# Side-chain choices in a minibinder against a NifU domain protein

A helical tyrosine, with a hydrophobic patch beside it and charged residues nearby, marked the binding site on the NIF system FeS cluster assembly NifU C-terminal domain-containing protein from Reichenbachiella. All structures and binding outcomes described here were computed, not measured.

Target sequence: MDNNTKETLLEKINGAIDNIRPYLEADGGDVRVVDIDDNFVVFVELLGACEACPMSPMTMKAGIEEAIKRVAPEVTSIKAINTQPAE

Starting minibinder, 90 residues: SSVRARIARAVEEILRILLEYFSRREAEWMAFLIKEAMEDGIENGASEKTLEEAESIVASFNEANGGSEARLEEILRKVRKVFEKYRPLQ

The two are predicted to dock like this:
Amino acid sequence: MDNNTKETLLEKINGAIDNIRPYLEADGGDVRVVDIDDNFVVFVELLGACEACPMSPMTMKAGIEEAIKRVAPEVTSIKAINTQPAE
Amino acid sequence: SSVRARIARAVEEILRILLEYFSRREAEWMAFLIKEAMEDGIENGASEKTLEEAESIVASFNEANGGSEARLEEILRKVRKVFEKYRPLQ
Repeated sequence: MDNNTKETLLEKINGAIDNIRPYLEADGGDVRVVDIDDNFVVFVELLGACEACPMSPMTMKAGIEEAIKRVAPEVTSIKAINTQPAE
Repeated sequence: SSVRARIARAVEEILRILLEYFSRREAEWMAFLIKEAMEDGIENGASEKTLEEAESIVASFNEANGGSEARLEEILRKVRKVFEKYRPLQ
């Protein structure tokens, strides 16, 4: 994936993240985009909310993924880097 | 406009239904995501009939299925698919 395509895609994804961030912050959580790979997998970091959140990390991830796919249908999936304490 | 009022009523009804089966936080999360899909859809040519289709996805949910995370994901995915052809062009 070239740099222009990656920058454009990250801009769209960050816009989607900005829209949803207030809902995560109400639970004391946050999310940030870390990277996107050549397979269009978006890597995110779930902050704060993962440890004491009334919503499960899987529930948050599902909504984040749908919000991202709405603006960036090329995205195949997201992966949360630090939300897997025990699967 | 009257379309924005229609969306607001749809989202209010959707939230009321979701609160029967999901936690407040989950229901608010879902309702927000559905509202965004409706607003984008209308901006890109969706009709009130399209909004009704999204509403019936939520209304078809019932207590027998519970408010599981898998059901939450399925509802959101189905609503996204209703509006898929009305997405802003990238």

The binder initially met the target with helices 2 and 4, and helix 2 lay against that tyrosine, the target's Y23. Each mutant was made from the best design so far and compared with it. Edited positions always belong to the binder.

## 1. E36->W

The edit E36->W was predicted to impair binding. On helix 2, E36 had formed a salt bridge with the target's R70. The mutant could not be placed reliably on the target, but a bulky, neutral indole presumably made a poor substitute for that charge pairing.

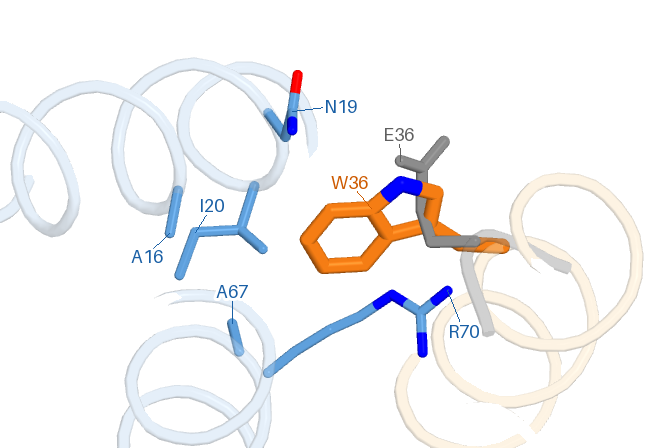
E36->W is shown with the old side chain in gray, the new one in orange and target residues, including N19 and R70, in blue. The close-ups each come from a single predicted structure, whose polar contacts are dashed; the text goes by what most predictions agree on, which may be fewer bonds.

## 2. R25->M

Predicted affinity decreased with R25->M. This helix 2 arginine had paired with the target's D27 and rested against its P54. No dependable binding mode emerged for the mutant. Methionine kept a long, flexible chain without the charge, suggesting that the salt bridge mattered.

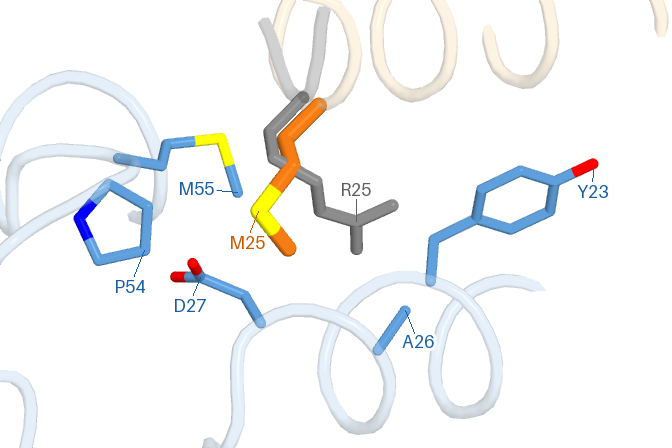
R25->M is shown beside target residues A26, D27 and P54.

## 3. R80->H

R80->H gave a far poorer predicted binder. From helix 4, R80 had lain against the target's E66 and K69, forming a salt bridge with the first despite the like charge of the second. The mutant's placement was uncertain, but histidine, shorter and mostly neutral, probably could not engage E66 in the same way.

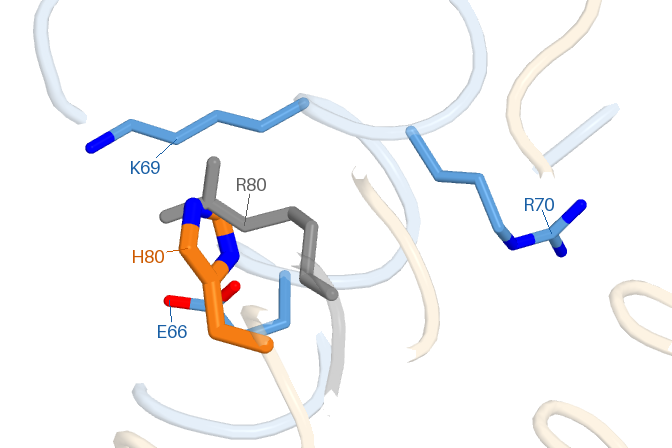
R80->H is laid onto the earlier design's pose, near target residues E66, K69 and R70.

## 4. W29->L

The W29->L mutant was expected to be a much weaker binder. W29, on helix 2, had covered the target's I20, Y23, L24, M55 and G63. Modelling gave no clear arrangement for the new complex; leucine was probably too small to span this broad, largely nonpolar patch.

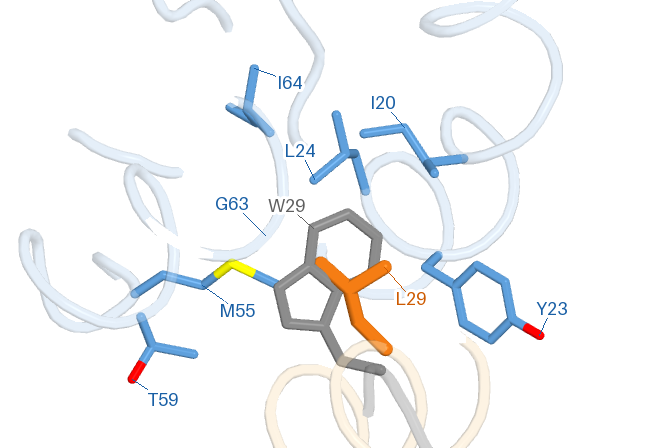
W29->L is shown among target residues I20, Y23, L24, M55 and G63.

## 5. R80->E

With R80->E, predicted affinity decreased sharply. No trustworthy complex was obtained, so the new contacts were unknown. Reversing the charge would have replaced attraction to the target's E66 with repulsion, and the target's nearby K69 apparently did not compensate.

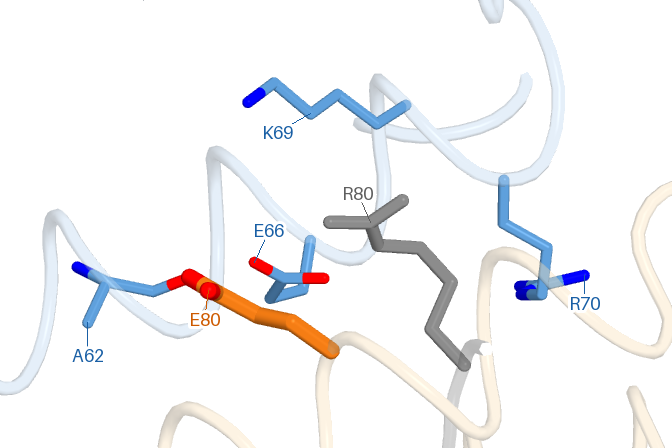
R80->E is overlaid on the earlier design's pose, beside target residues E66 and K69.

## 6. W29->F

W29->F was predicted to improve binding and was carried forward. Phenylalanine touched the same target residues as tryptophan, so its smaller ring may simply have fitted the patch more comfortably.

Elsewhere, the binder's S23 gained a hydrogen bond to the backbone of target P54, and its E26 bonded to target S56. The binder's F32, E69 and L72 lost their contacts with target I20, S56 and T59, respectively.

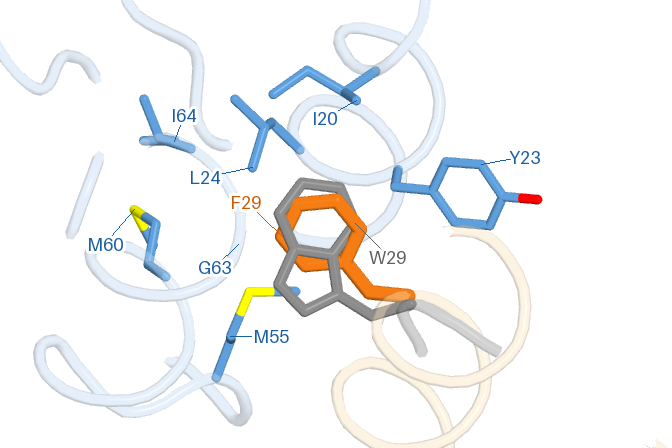
W29->F is shown against target residues I20, Y23, L24, M55 and G63.

## 7. R6->L

The R6->L mutant was superior by the score and became the best design so far. Neither side chain at this helix 1 position made lasting contact with the target.

The binder's L33 now reached target A67, and its E36 lay against target R70, with the salt bridge seen in the starting design. The binder's F83 and R87 lost contact with target E66, and R87 was no longer near the like-charged target K69. The effect was presumably indirect, and the contacts did not reveal how it arose.

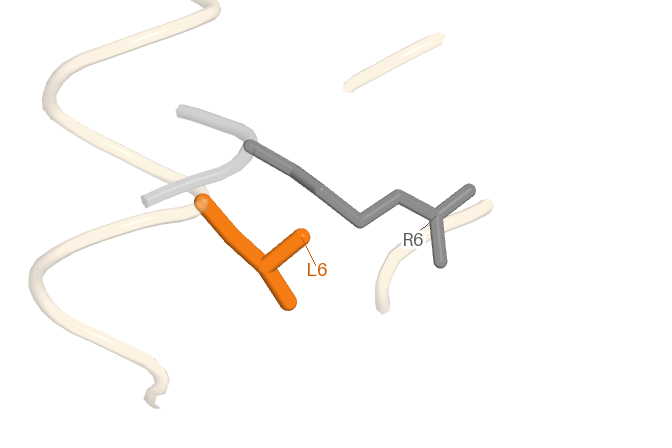
R6->L is shown with no target residue close enough to be drawn.

## 8. F29->Y

F29->Y produced a poorer predicted binder. Tyrosine hydrogen-bonded to the target backbone at M60 and I64 and touched target T59, but no longer met target L24. The binder's R25 also left target P54. The new bonds may not have repaid the cost of stripping water from the hydroxyl and reseating the ring.

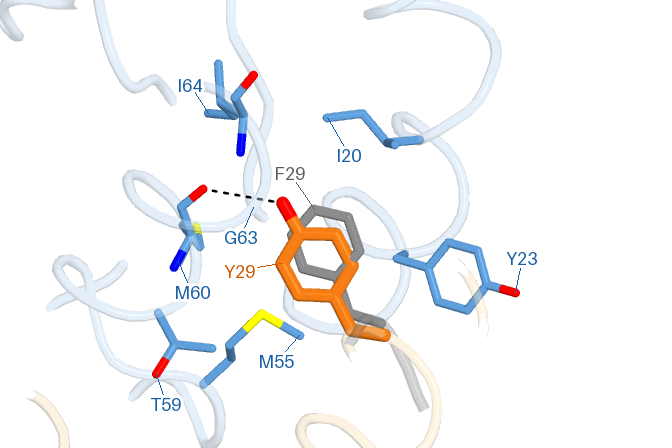
F29->Y is shown with target residues including Y23, T59, M60 and I64.

## 9. E84->D

Predicted affinity was essentially unchanged by E84->D, and the edit was not kept. On helix 4, E84 had only grazed the target's P73, and aspartate made no persistent contact. Shortening a peripheral side chain while keeping its charge seemed to matter little.

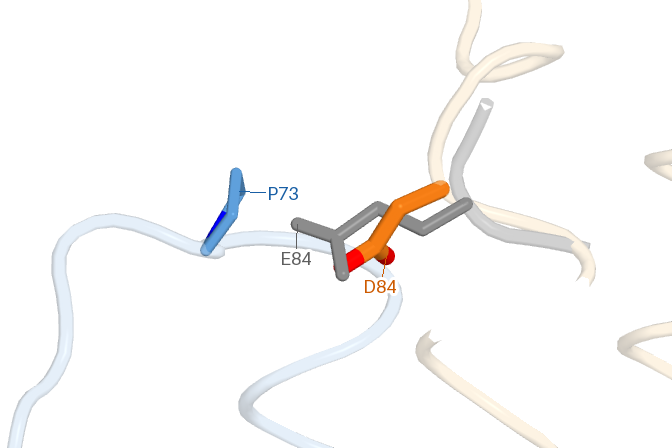
E84->D is shown near target residue P73.

## 10. R80->W

R80->W was inferior by the score. Tryptophan still leaned on the target's E66 but could not form a salt bridge. The binder's R87 took up that pairing, while its L76 lost contact with target E66 and its R25 with target P54. Bulk apparently replaced only part of what arginine had supplied.

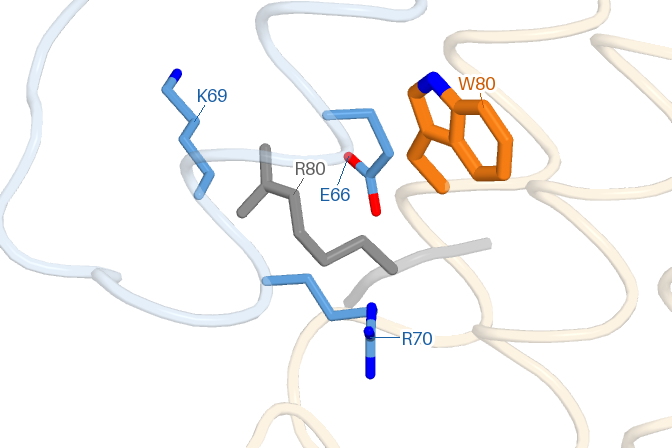
R80->W is shown beside target residues E66, K69 and R70.

## 11. E26->R

The edit E26->R was predicted to impair binding severely. On helix 2, E26 had nestled against the target's M55 and T59, hydrogen-bonding to that threonine and to the backbone of target S56. Arginine kept only the M55 contact, and the binder's R25 and F29 came away from target P54 and M55, respectively. A hydrogen-bond donor had replaced an acceptor, which probably unsettled this stretch of the interface.

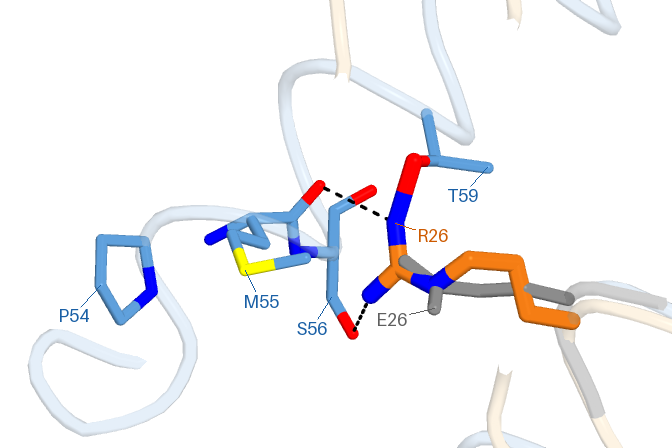
E26->R is shown with target residues P54, M55, S56 and T59.

## 12. L33->K

A much weaker binder was expected from L33->K. One turn beyond F29 on helix 2, L33 had covered the target's small G63 and A67. The mutant's position on the target was unresolved, but burying a lysine charge against that nonpolar surface would likely have been costly.

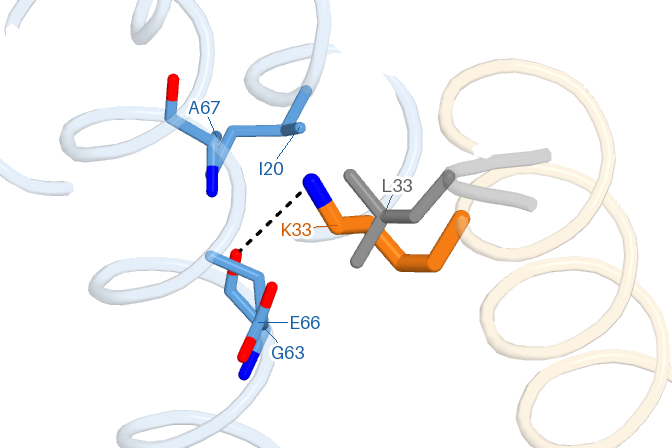
L33->K is shown near target residues I20, G63, E66 and A67.

## 13. F32->L

Predicted affinity decreased greatly with F32->L. The helix 2 phenylalanine had contacted the target's N19 and Y23, whereas leucine met its I20 and Y23. That exchange alone hardly explained so large an effect, though an aromatic face may have suited the target's tyrosine better than a branched chain did.

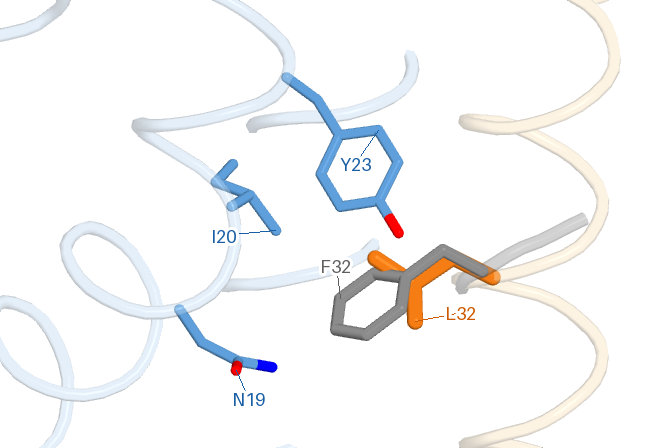
F32->L is shown against target residues N19, I20 and Y23.

## 14. R80->K

The R80->K mutant was a poorer predicted binder. Lysine preserved both the packing and the salt bridge with the target's E66, but no longer touched its K69. Positive charge alone thus seemed insufficient, and arginine's reach and broad guanidinium group probably contributed too.

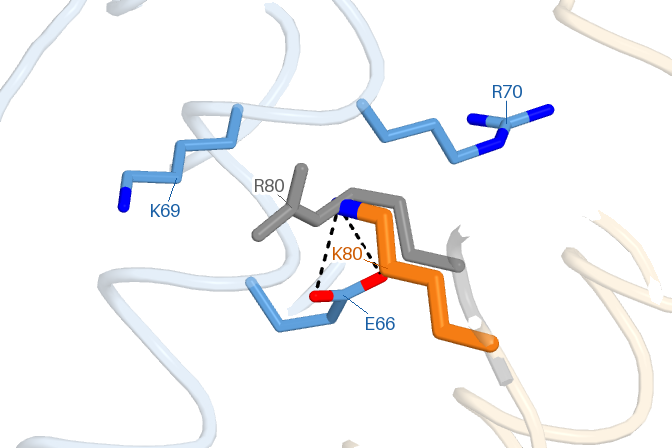
R80->K is shown with target residues E66, K69 and R70.

## 15. E26->N

E26->N was expected to give a weaker binder. Asparagine merely brushed the target's M55 and T59 and lacked glutamate's hydrogen bonds, while the binder's R25 slipped off target P54. Although an amide can accept hydrogen bonds, this one was neutral and probably too short.

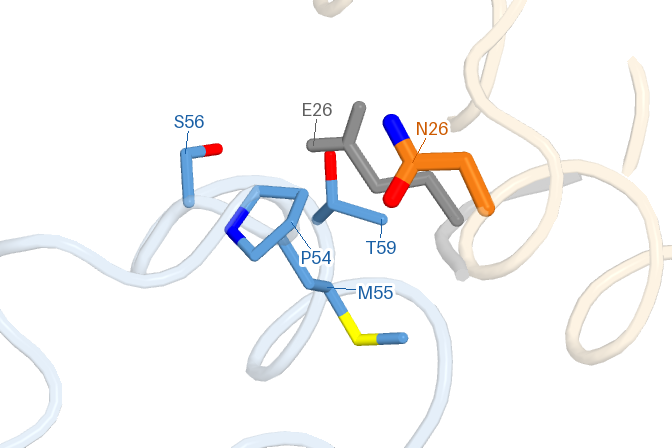
E26->N is shown beside target residues M55, S56 and T59.

## 16. E53->D

With E53->D, predicted affinity increased greatly, and the edit was kept. On helix 3, E53 had made no stable target contact, and aspartate only skimmed the target's R70.

The binder shifted, however. Its helix 3 residues S56 and S60 now hydrogen-bonded to target E66, and its I57 settled against the same glutamate. In exchange, the binder's E26 and E69 lost hydrogen bonds to the target's own S56, and its E36 lost packing against target R70 while keeping the salt bridge. The gain plausibly came from engaging helix 3, though why a shorter acid favored this arrangement was unclear.

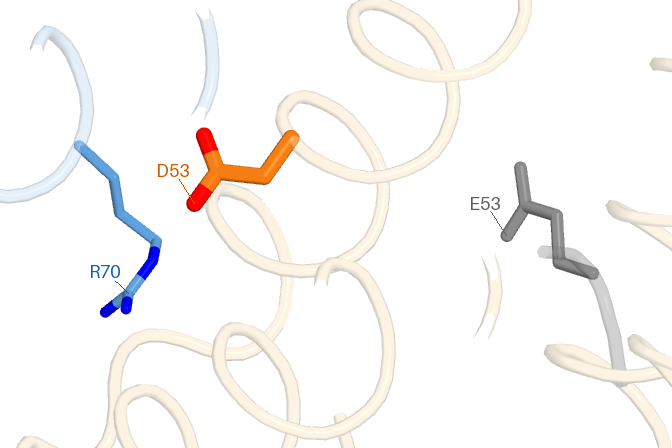
E53->D is shown near target residue R70, with the old binder laid onto the new pose.

## 17. E36->R

The E36->R mutant was inferior by the score. E36 had linked the target's N19 and R70 through a hydrogen bond and a salt bridge, whereas arginine found no regular partner. Together with the tryptophan result, this pointed to a preference for an acid opposite target R70.

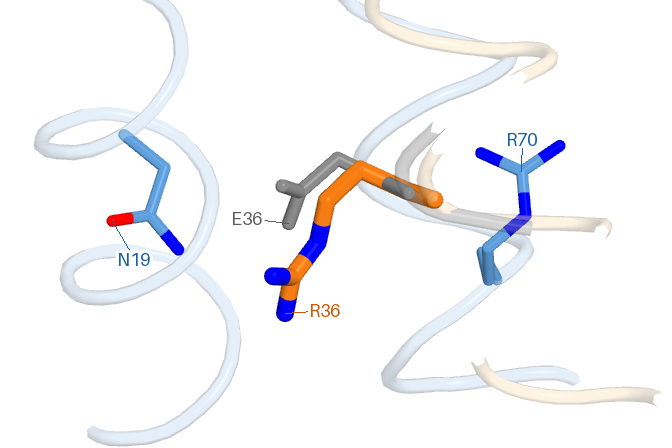
E36->R is shown with target residues N19 and R70.

## 18. F29->I

F29->I made a far poorer predicted binder. Isoleucine retained the target's Y23 and M55 but lost its I20, L24 and G63. The binder's R25 and E28 moved onto target Y23, and its E26 left target M55. Like leucine, isoleucine seemed to lack the flat surface needed to cover the patch.

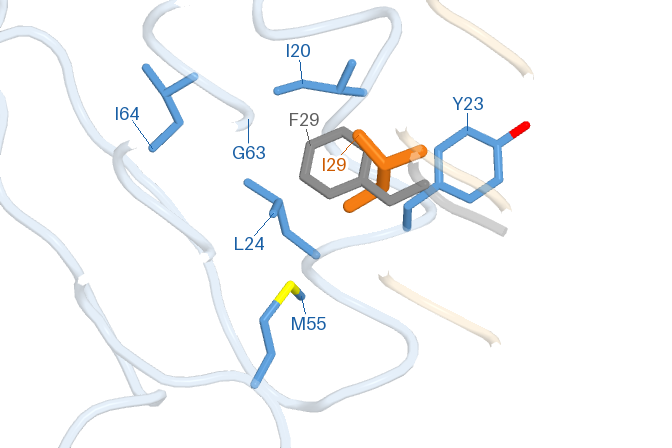
F29->I is shown among target residues I20, Y23, L24, M55 and G63.

## The final design and what the predictions favored

The best design overall was mutant 16, carrying R6->L/W29->F/E53->D. It was a far better predicted binder than the start, and its interface was modelled with confidence.

Final sequence: SSVRALIARAVEEILRILLEYFSRREAEFMAFLIKEAMEDGIENGASEKTLEDAESIVASFNEANGGSEARLEEILRKVRKVFEKYRPLQ

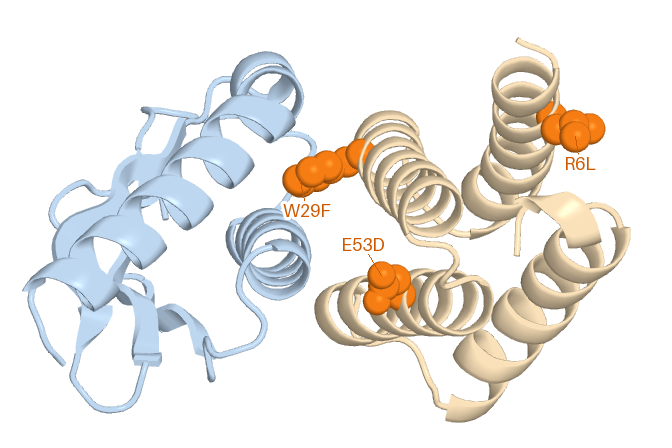
The whole final complex is shown with the target in pale blue, the binder in pale orange and the side chains changed by R6->L/W29->F/E53->D as orange spheres.

The predictions favored a nonpolar center on binder helix 2: F29 over the target's I20, Y23, L24, M55 and G63, F32 against its Y23, and L33 against its A67. At position 29, phenylalanine was preferred to larger or more polar rings. Around this center, the favored side chains were long and polar, with binder R25 facing target D27, binder E26 bonding to target T59, and binder E36 pairing with target R70, as did the untested binder D40.

The target's E66 was served in two ways. Before the shift, arginine was the best residue tried at binder position 80; afterwards, the binder's S56, I57 and S60 made the contacts. The binder's L6 and D53 were also favored despite little or no direct contact.

The predictions argued against aliphatic replacements for the rings at binder positions 29 and 32, a lysine at 33, and removing or reversing the charges around the nonpolar center.